Client: The target is NADH-quinone oxidoreductase subunit E from Parvularculaceae: MTLASIIEPYVGKTGGLISALHAVQKEHGFLPEDTEAVAADVFNLTRAEVKGVISFYHDFKRAPQGETVVRVCAAEACQATGGRALVAALEKKFALKMGDTSASKDLTLEPVYCLGLCSCAPSAMVGDRLVARANADKIGAVVEKTKKERAS

The starting minibinder is: GSLKEIGEKVARIIRDFLAAGSKDYERVRREMERVADEYRNKISEEEKKTIILDVAIAYKRSGDLHYLVAAMALMEMISEKDRRFFLNFLGLN

Computed backbone of the complex, before any changes:
Amino acid sequence: MTLASIIEPYVGKTGGLISALHAVQKEHGFLPEDTEAVAADVFNLTRAEVKGVISFYHDFKRAPQGETVVRVCAAEACQATGGRALVAALEKKFALKMGDTSASKDLTLEPVYCLGLCSCAPSAMVGDRLVARANADKIGAVVEKTKKERAS
Amino acid sequence: GSLKEIGEKVARIIRDFLAAGSKDYERVRREMERVADEYRNKISEEEKKTIILDVAIAYKRSGDLHYLVAAMALMEMISEKDRRFFLNFLGLN
């Protein structure tokens, strides 16, 4: 499906631009580079305005995700209770910066907000699996388990 | 849901002013402030941003001041940081 064919049906609807961007992300897993141009044309906005909207919302991805996605809670309360140390440990363990995907495309590290699990901090997700009171070793083990399940 | 409900209410208010040929922008502001008060605790932070964005886009497409005044009034529902985004989007700094 073309980006235009995904986006055009949302013109005139409440929340139409945001719904259109979510539909693109659902189809592709991320917002391809020309999403800004197509959305700008359809909604009669500038590319810069659409780029600003995409950045204003936290949910949108601008690059393909790795096969396994590790999400680390970046909420302020989680950062204060060991989340910063967890991020540093994960960046070292996986040789990645927060927000990056590995060169092999097997792993993405990214922040997540609004987990609602500050009492279990630091918290993280590996794919759809929650890891409460996370450390780098627990997360690494879940990543390896997930890889083995996918290879089967 | 509540986003669709507030969206329809905002649209109806603006349509009524347009149909009456009214340029009473102070009354538009007051009516939208009442809508903001009614919905402030009924919709999520993301829904607040989304309804304001819809009105801001309508202003960009039409140039009609009813939409600009409505967007400005509805911004009372969101934080000052998020208001800065919309002021820049509207070209008002």
């Amino acid at each position: 499906m073309t980006l235009a064919s995904i986006i055009e049906p949302y013109v005139g609807k409440t929340g139409g631009l945001i719904s259109a961007l979510h539909a693109v992300q659902k189809e592709h897993g991320f917002l391809p580079e020309d999403t800004e141009a197509v959305a700008a044309d359809v909604f009669n906005l500038t590319r810069a305005e659409v780029k600003g909207v995409i950045s204003f919302y936290h949910d949108f991805k601008r690059a393909p995700q790795g096969e396994t996605v590790v999400r680390v809670c970046a909420a302020e309360a989680c950062q204060a209770t060991g989340g910063r140390a967890l991020v540093a440990a994960l960046e070292k363990k996986f040789a990645l910066k927060m927000g990056d995907t590995s060169a092999s495309k097997d792993l993405t590290l990214e922040p997540v907000y609004c987990l609602g699990l500050c009492s279990c901090a630091p918290s993280a997700m590996v794919g759809d699996r929650l890891v409460a009171r996370a450390n780098a070793d627990k997360i690494g083990a879940v990543v390896e388990k997930t890889k083995k399940e996918r290879a089967s | 849901g509540s986003l669709k409900e507030i969206g329809e209410k905002v649209a109806r208010i603006i349509r009524d002013f347009l149909a009456a040929g009214s340029k009473d922008y102070e009354r538009v502001r007051r009516e939208m402030e009442r809508v903001a008060d009614e919905y402030r605790n009924k919709i999520s932070e993301e829904e607040k941003k989304t309804i304001i964005l819809d009105v801001a886009i309508a202003y960009k497409r039409s140039g009609d001041l009813h939409y600009l005044v409505a967007a400005m009034a509805l911004m009372e529902m969101i934080s000052e940081k998020d208001r800065r985004f919309f002021l820049n989007f509207l070209g008002l700094n």

Consultant: All the structures and effects discussed here are computational predictions, not measurements.

Client: The first round mutates the binder with Asp54Phe and Phe89Tyr. What happens?

Consultant: Computed binding drops sharply. Asp54, on binder helix 3, originally rests against the target's Thr14 and hydrogen-bonds to its Gly15 backbone, a bond phenylalanine's ring cannot make. Phe89, on helix 5, contacts target Glu49 and Val53. The variant has no reliable placement, so its contacts are unknown.

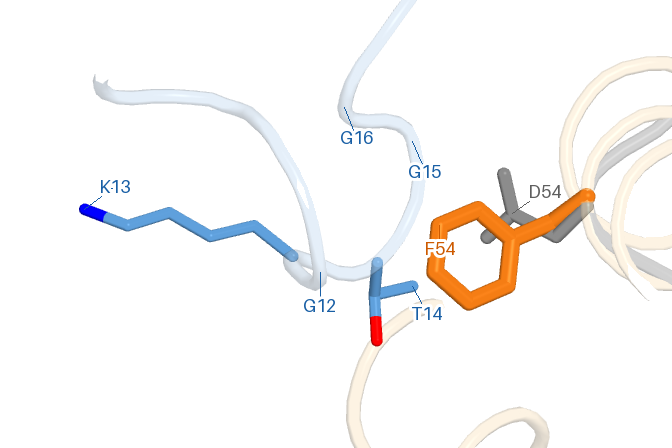
Asp54Phe near target Thr14 and Gly15, overlaid on the earlier pose, with the old side chain gray, the new orange and target residues blue. Throughout, dashed lines are the polar contacts of just the one model drawn; the description keeps to bonds found in a majority of the models.

Client: And the smaller Asp54Ser with Phe89Ser?

Consultant: Predicted binding is reduced, again without a trustworthy pose. Serine may be too short to replace either the aspartate's bond or the ring's packing.

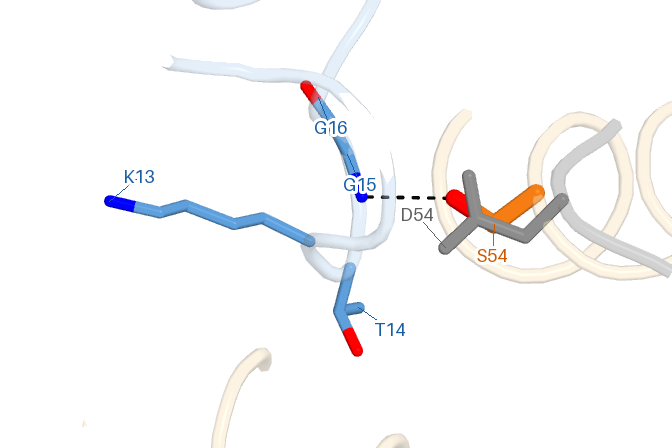
Asp54Ser beside target Thr14 and Gly15.

Client: What about Leu3Met and Asp54Ile?

Consultant: A large predicted loss. Leu3, on binder helix 1, also leans on target Thr14. The new arrangement is uncertain, but isoleucine's side chain cannot hydrogen-bond to that loop.

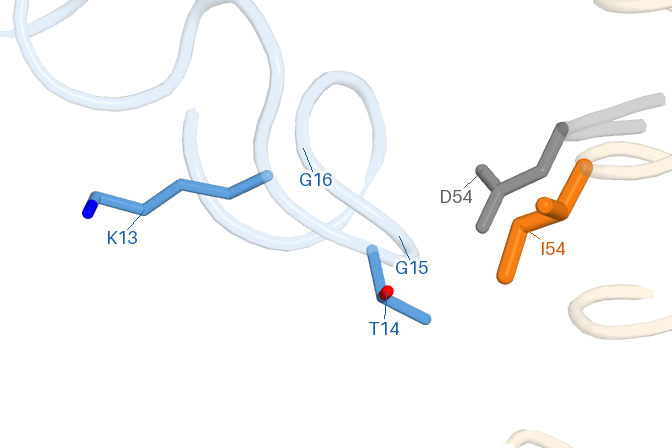
Asp54Ile beside target Thr14 and Gly15.

Client: Asp54Leu with Arg61Ala?

Consultant: This is expected to be a much weaker binder, with no dependable pose. Leucine likewise forfeits the backbone bond, while alanine removes the long helix 3 side chain that reaches target Phe43 and Asn44.

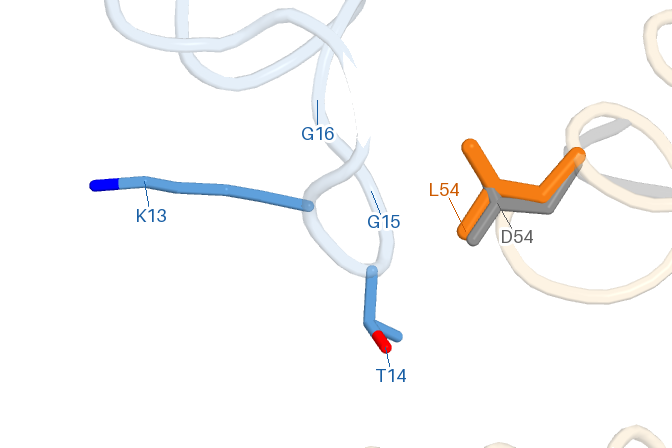
Asp54Leu near target Thr14 and Gly15, overlaid on the earlier pose.

Client: How do Thr50Gln, Asp54Glu and Phe85Leu fare?

Consultant: Computed binding falls steeply and the pose is unresolved. In the baseline, Thr50 on helix 3 hydrogen-bonds to target Tyr57, and Phe85 on helix 5 covers target Gly52, Val53 and Phe56. Glutamate keeps Asp54's charge, but its extra length may fit poorly; the other mutations could equally be responsible.

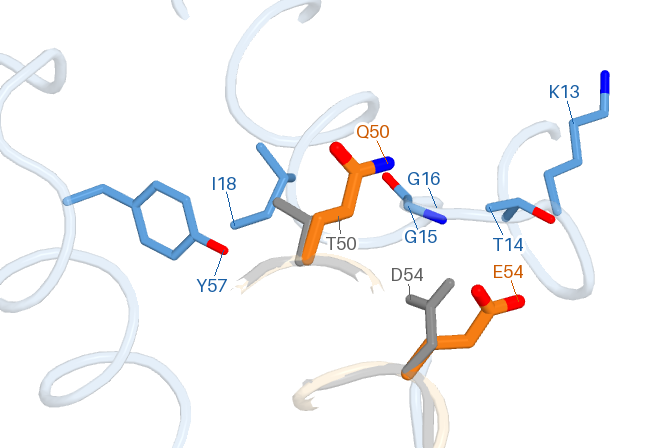
Asp54Glu and Thr50Gln near target Gly15 and Tyr57, overlaid on the earlier pose.

Client: Next, Lys49Ile, Ile57Val and Phe89Lys?

Consultant: Predicted binding is greatly reduced, with no credible placement. On binder helix 3, Lys49 lies against target Phe56, and Ile57 against target Leu17 and Leu45. Valine may underfill that hydrophobic patch, and lysine at 89 brings charge near target Val53, despite the potentially complementary Glu49.

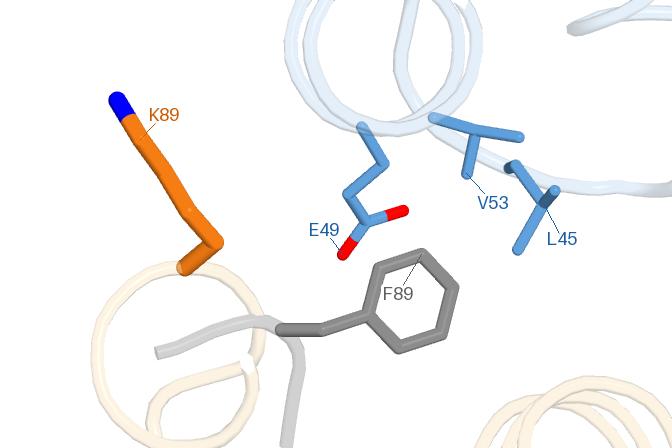
Phe89Lys near target Glu49 and Val53, overlaid on the earlier pose.

Client: Asp82Ile and Phe89Met?

Consultant: Computed binding goes down. Asp82, on binder helix 5, borders target Phe56. Both replacements are hydrophobic, but may lack the right shape; the pose is too uncertain to tell.

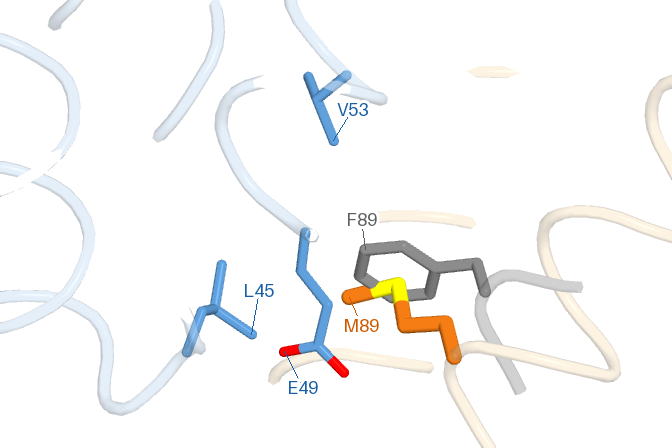
Phe89Met near target Leu45, Glu49 and Val53.

Client: What do Gly7Ala and Arg61Asn do?

Consultant: They give a predicted gain and become the baseline. Ala7, on helix 1, reaches target Thr14, where glycine made no lasting contact, although binder Asp54 stops packing there. Asn61 trades arginine's packing for hydrogen bonds to the target's Phe43 backbone and Asn44. A short amide seems suited to that spot, though either mutation could drive the gain.

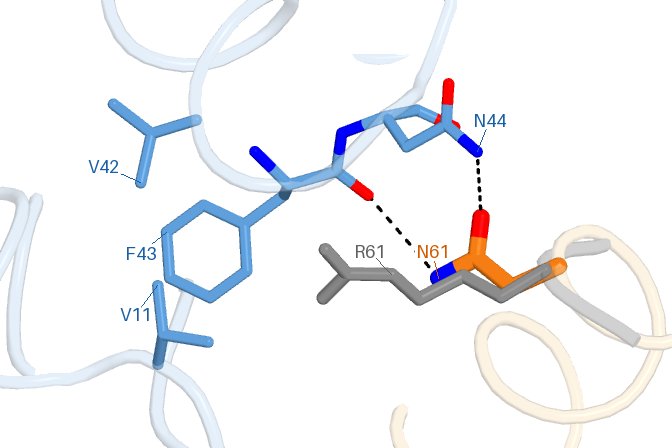
Arg61Asn beside target Phe43 and Asn44.

Client: Then Glu46Met, Leu53Phe and Phe85Leu?

Consultant: The result is expected to be a far weaker binder, and cannot be placed reliably. Methionine removes a helix 3 charge near the target's like-charged Asp59. However, binder Leu53 nestles against target Ile18 and Val53, where a ring may crowd, and position 85 again loses its aromatic face.

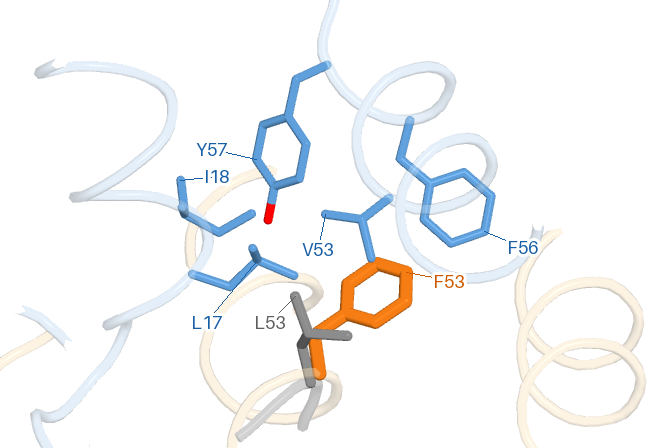
Leu53Phe among target Ile18, Val53 and Tyr57.

Client: Leu3Glu, Lys49Tyr and Phe86Leu?

Consultant: A large predicted loss, with the new contacts undetermined. Binder Lys49 and helix 5's Phe86 both flank target Phe56, so reshaping them may disturb its enclosure. Glutamate also replaces the nonpolar side chain against target Thr14.

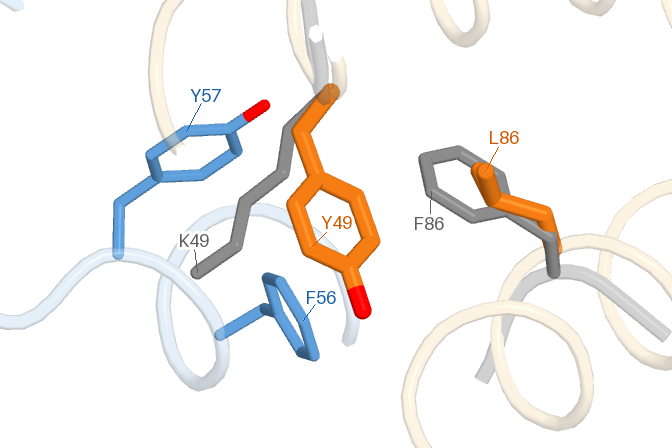
Lys49Tyr and Phe86Leu near target Phe56 and Tyr57.

Client: How about Thr50Ile with Ala58Glu?

Consultant: Predicted binding is improved, and both carry forward. Ile50 gives up threonine's hydrogen bonding to target Tyr57 and only grazes target Gly15, Ile18 and Tyr57. Yet binder Lys49 and Leu53 now pack against that tyrosine, and Lys49 gains a backbone hydrogen bond with it. This resettling may explain the gain. Position 58, on helix 3, has no persistent target contact before or after.

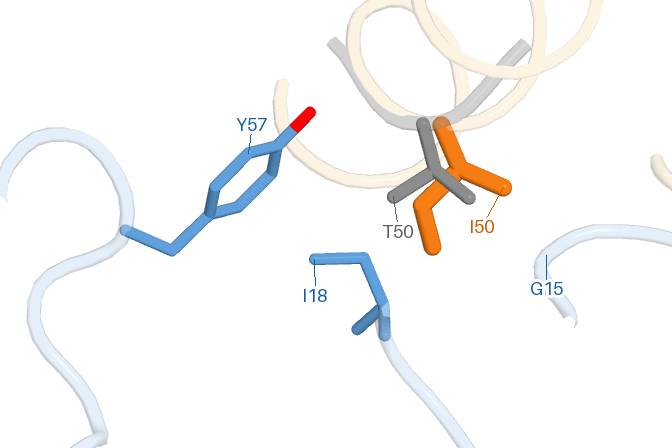
Thr50Ile near target Gly15, Ile18 and Tyr57.

Client: Ser62Thr, Leu65Glu and Leu87Lys?

Consultant: Computed binding goes up, making this the baseline. The contacts don't explain it: these positions, on binder helices 3, 4 and 5, never steadily touch the target, and binder Phe89 even loses contact with target Val53.

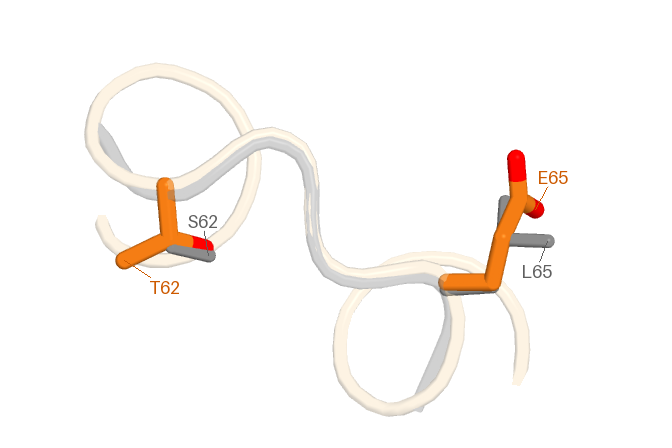
Ser62Thr and Leu65Glu, with no target residue near enough to draw.

Client: What follows from Lys42Glu, Ile50Tyr and Asn61Lys?

Consultant: Predicted binding is sharply reduced. Tyr50 gains packing against target Ile18, but Lys61 loses asparagine's hydrogen bonds and merely brushes target Phe43. Binder Leu3 and Ala7 leave target Thr14, and binder Ile57 leaves target Leu45, suggesting that the bulkier residues shift the interface. Position 42, in a binder loop, makes no steady contact either way.

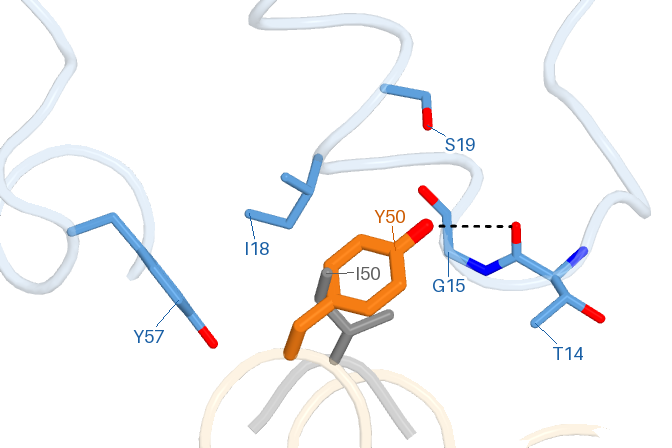
Ile50Tyr near target Gly15, Ile18 and Tyr57.

Client: Glu31Leu with Asn61Arg?

Consultant: This is expected to be a weaker binder. Arginine only skims target Asn44, losing both hydrogen bonds. Position 31, on binder helix 2, stays off the interface, so the lost bonds are the likelier cause.

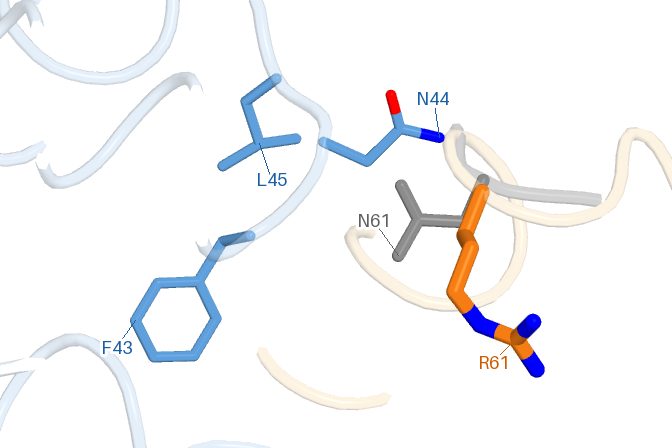
Asn61Arg beside target Phe43 and Asn44.

Client: And Leu53Met with Lys60Arg?

Consultant: Computed binding goes down substantially. Met53 keeps contact with target Val53 and Tyr57 but loses Ile18, which branched leucine reaches. Arg60, on helix 3, retains lysine's contact with target Leu45 and salt bridge to Glu49, adding packing on the latter, while binder Asn61 stops packing on target Asn44. Similar chemistry apparently does not ensure a similar fit.

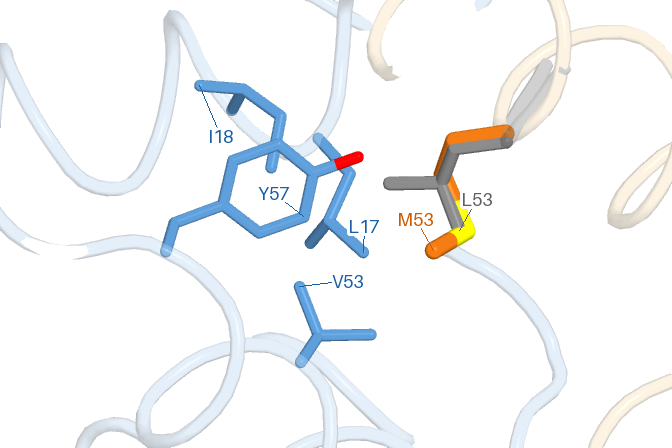
Leu53Met among target Ile18, Val53 and Tyr57.

Client: Lys60Arg with Phe86Gln?

Consultant: A large predicted loss, without a believable pose. Polar glutamine replaces a ring against target Phe56, though arginine, shared with the previous round, may also contribute.

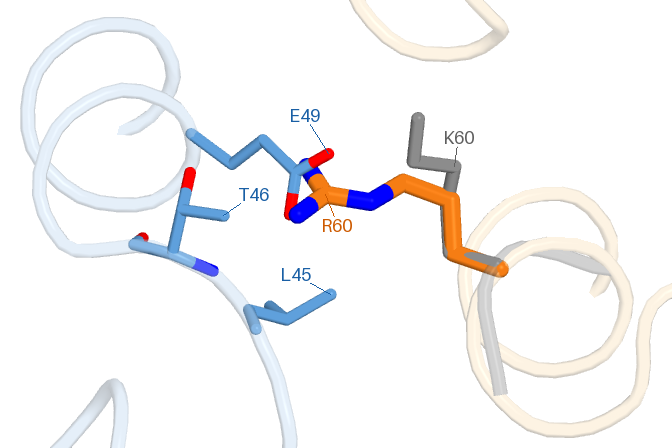
Lys60Arg near target Leu45 and Glu49, overlaid on the earlier pose.

Client: Phe85Asp and Phe86Trp?

Consultant: Computed binding drops steeply, leaving the placement uncertain. Aspartate would put charge on the nonpolar patch at target Gly52, Val53 and Phe56, and tryptophan may be too bulky beside it.

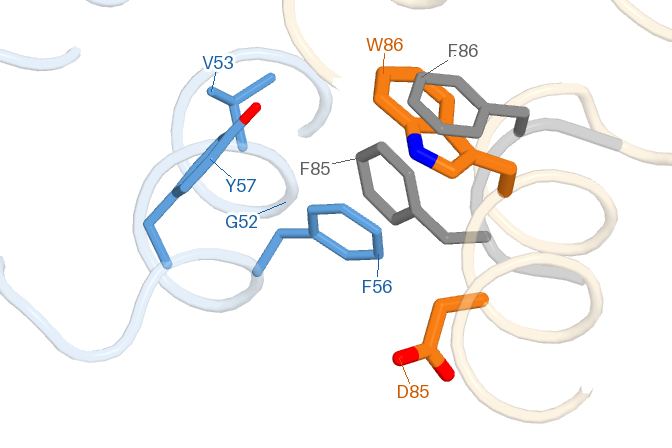
Phe85Asp and Phe86Trp near target Gly52, Val53 and Phe56.

Client: Leu53Asn, Asn61Arg and Lys87Leu?

Consultant: Predicted binding is greatly reduced, and no clear pose emerges. Asn53 would bring a polar group among target Ile18, Val53 and Tyr57, while Arg61 removes the hydrogen-bonding amide. Binder position 87 has no steady contact in the baseline.

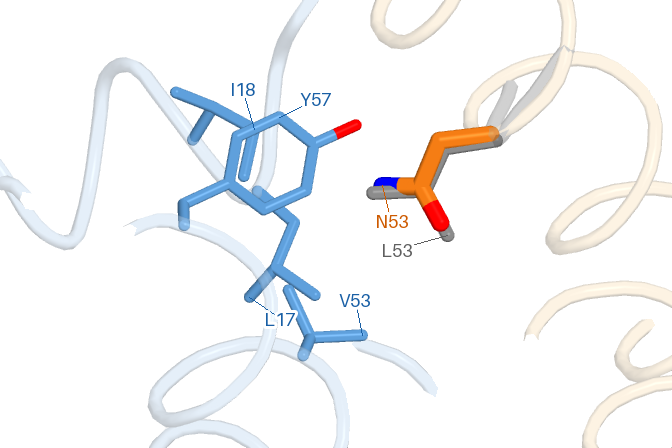
Leu53Asn among target Ile18, Val53 and Tyr57.

Client: Which design is best overall?

Consultant: The one combining Gly7Ala, Thr50Ile, Ala58Glu, Arg61Asn, Ser62Thr, Leu65Glu and Leu87Lys. It has a confidently modelled interface and is expected to be a much stronger binder than the start: GSLKEIAEKVARIIRDFLAAGSKDYERVRREMERVADEYRNKISEEEKKIIILDVAIEYKNTGDEHYLVAAMALMEMISEKDRRFFKNFLGLN

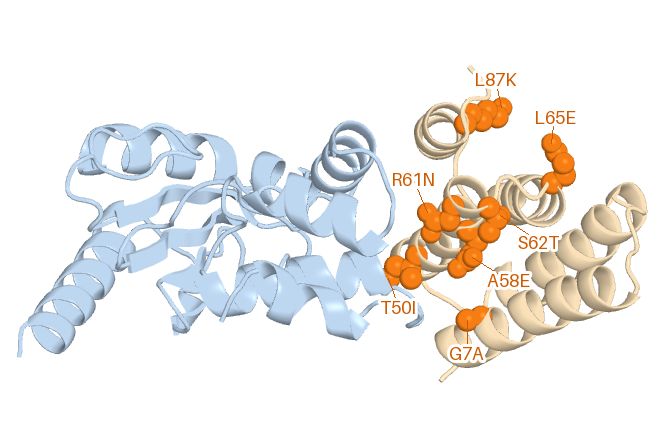
The final complex, with the target pale blue, the binder pale orange and the mutated side chains as orange spheres.

Client: What does this target want from a binder?

Consultant: The predictions favor a hydrophobic center: binder Leu53 against target Ile18, Val53 and Tyr57, binder Ile57 against target Leu17 and Leu45, and binder Phe85 and Phe86 around target Phe56. Binder Lys49 engages target Phe56 and Tyr57, with Ile50 alongside. Nonpolar Leu3 and Ala7 meet target Thr14, and Phe89 rests on target Glu49.

They also favor precisely sized polar partners: binder Asp54 for the target's Gly15 backbone, Lys60 for its Glu49, and Asn61 for its Phe43 backbone and Asn44.

Since every round combines mutations, individual preferences remain inferences. Still, the predictions argue against replacing Asp54, Leu53 or the three interface phenylalanines, putting arginine at 60, or placing long basic side chains at 61.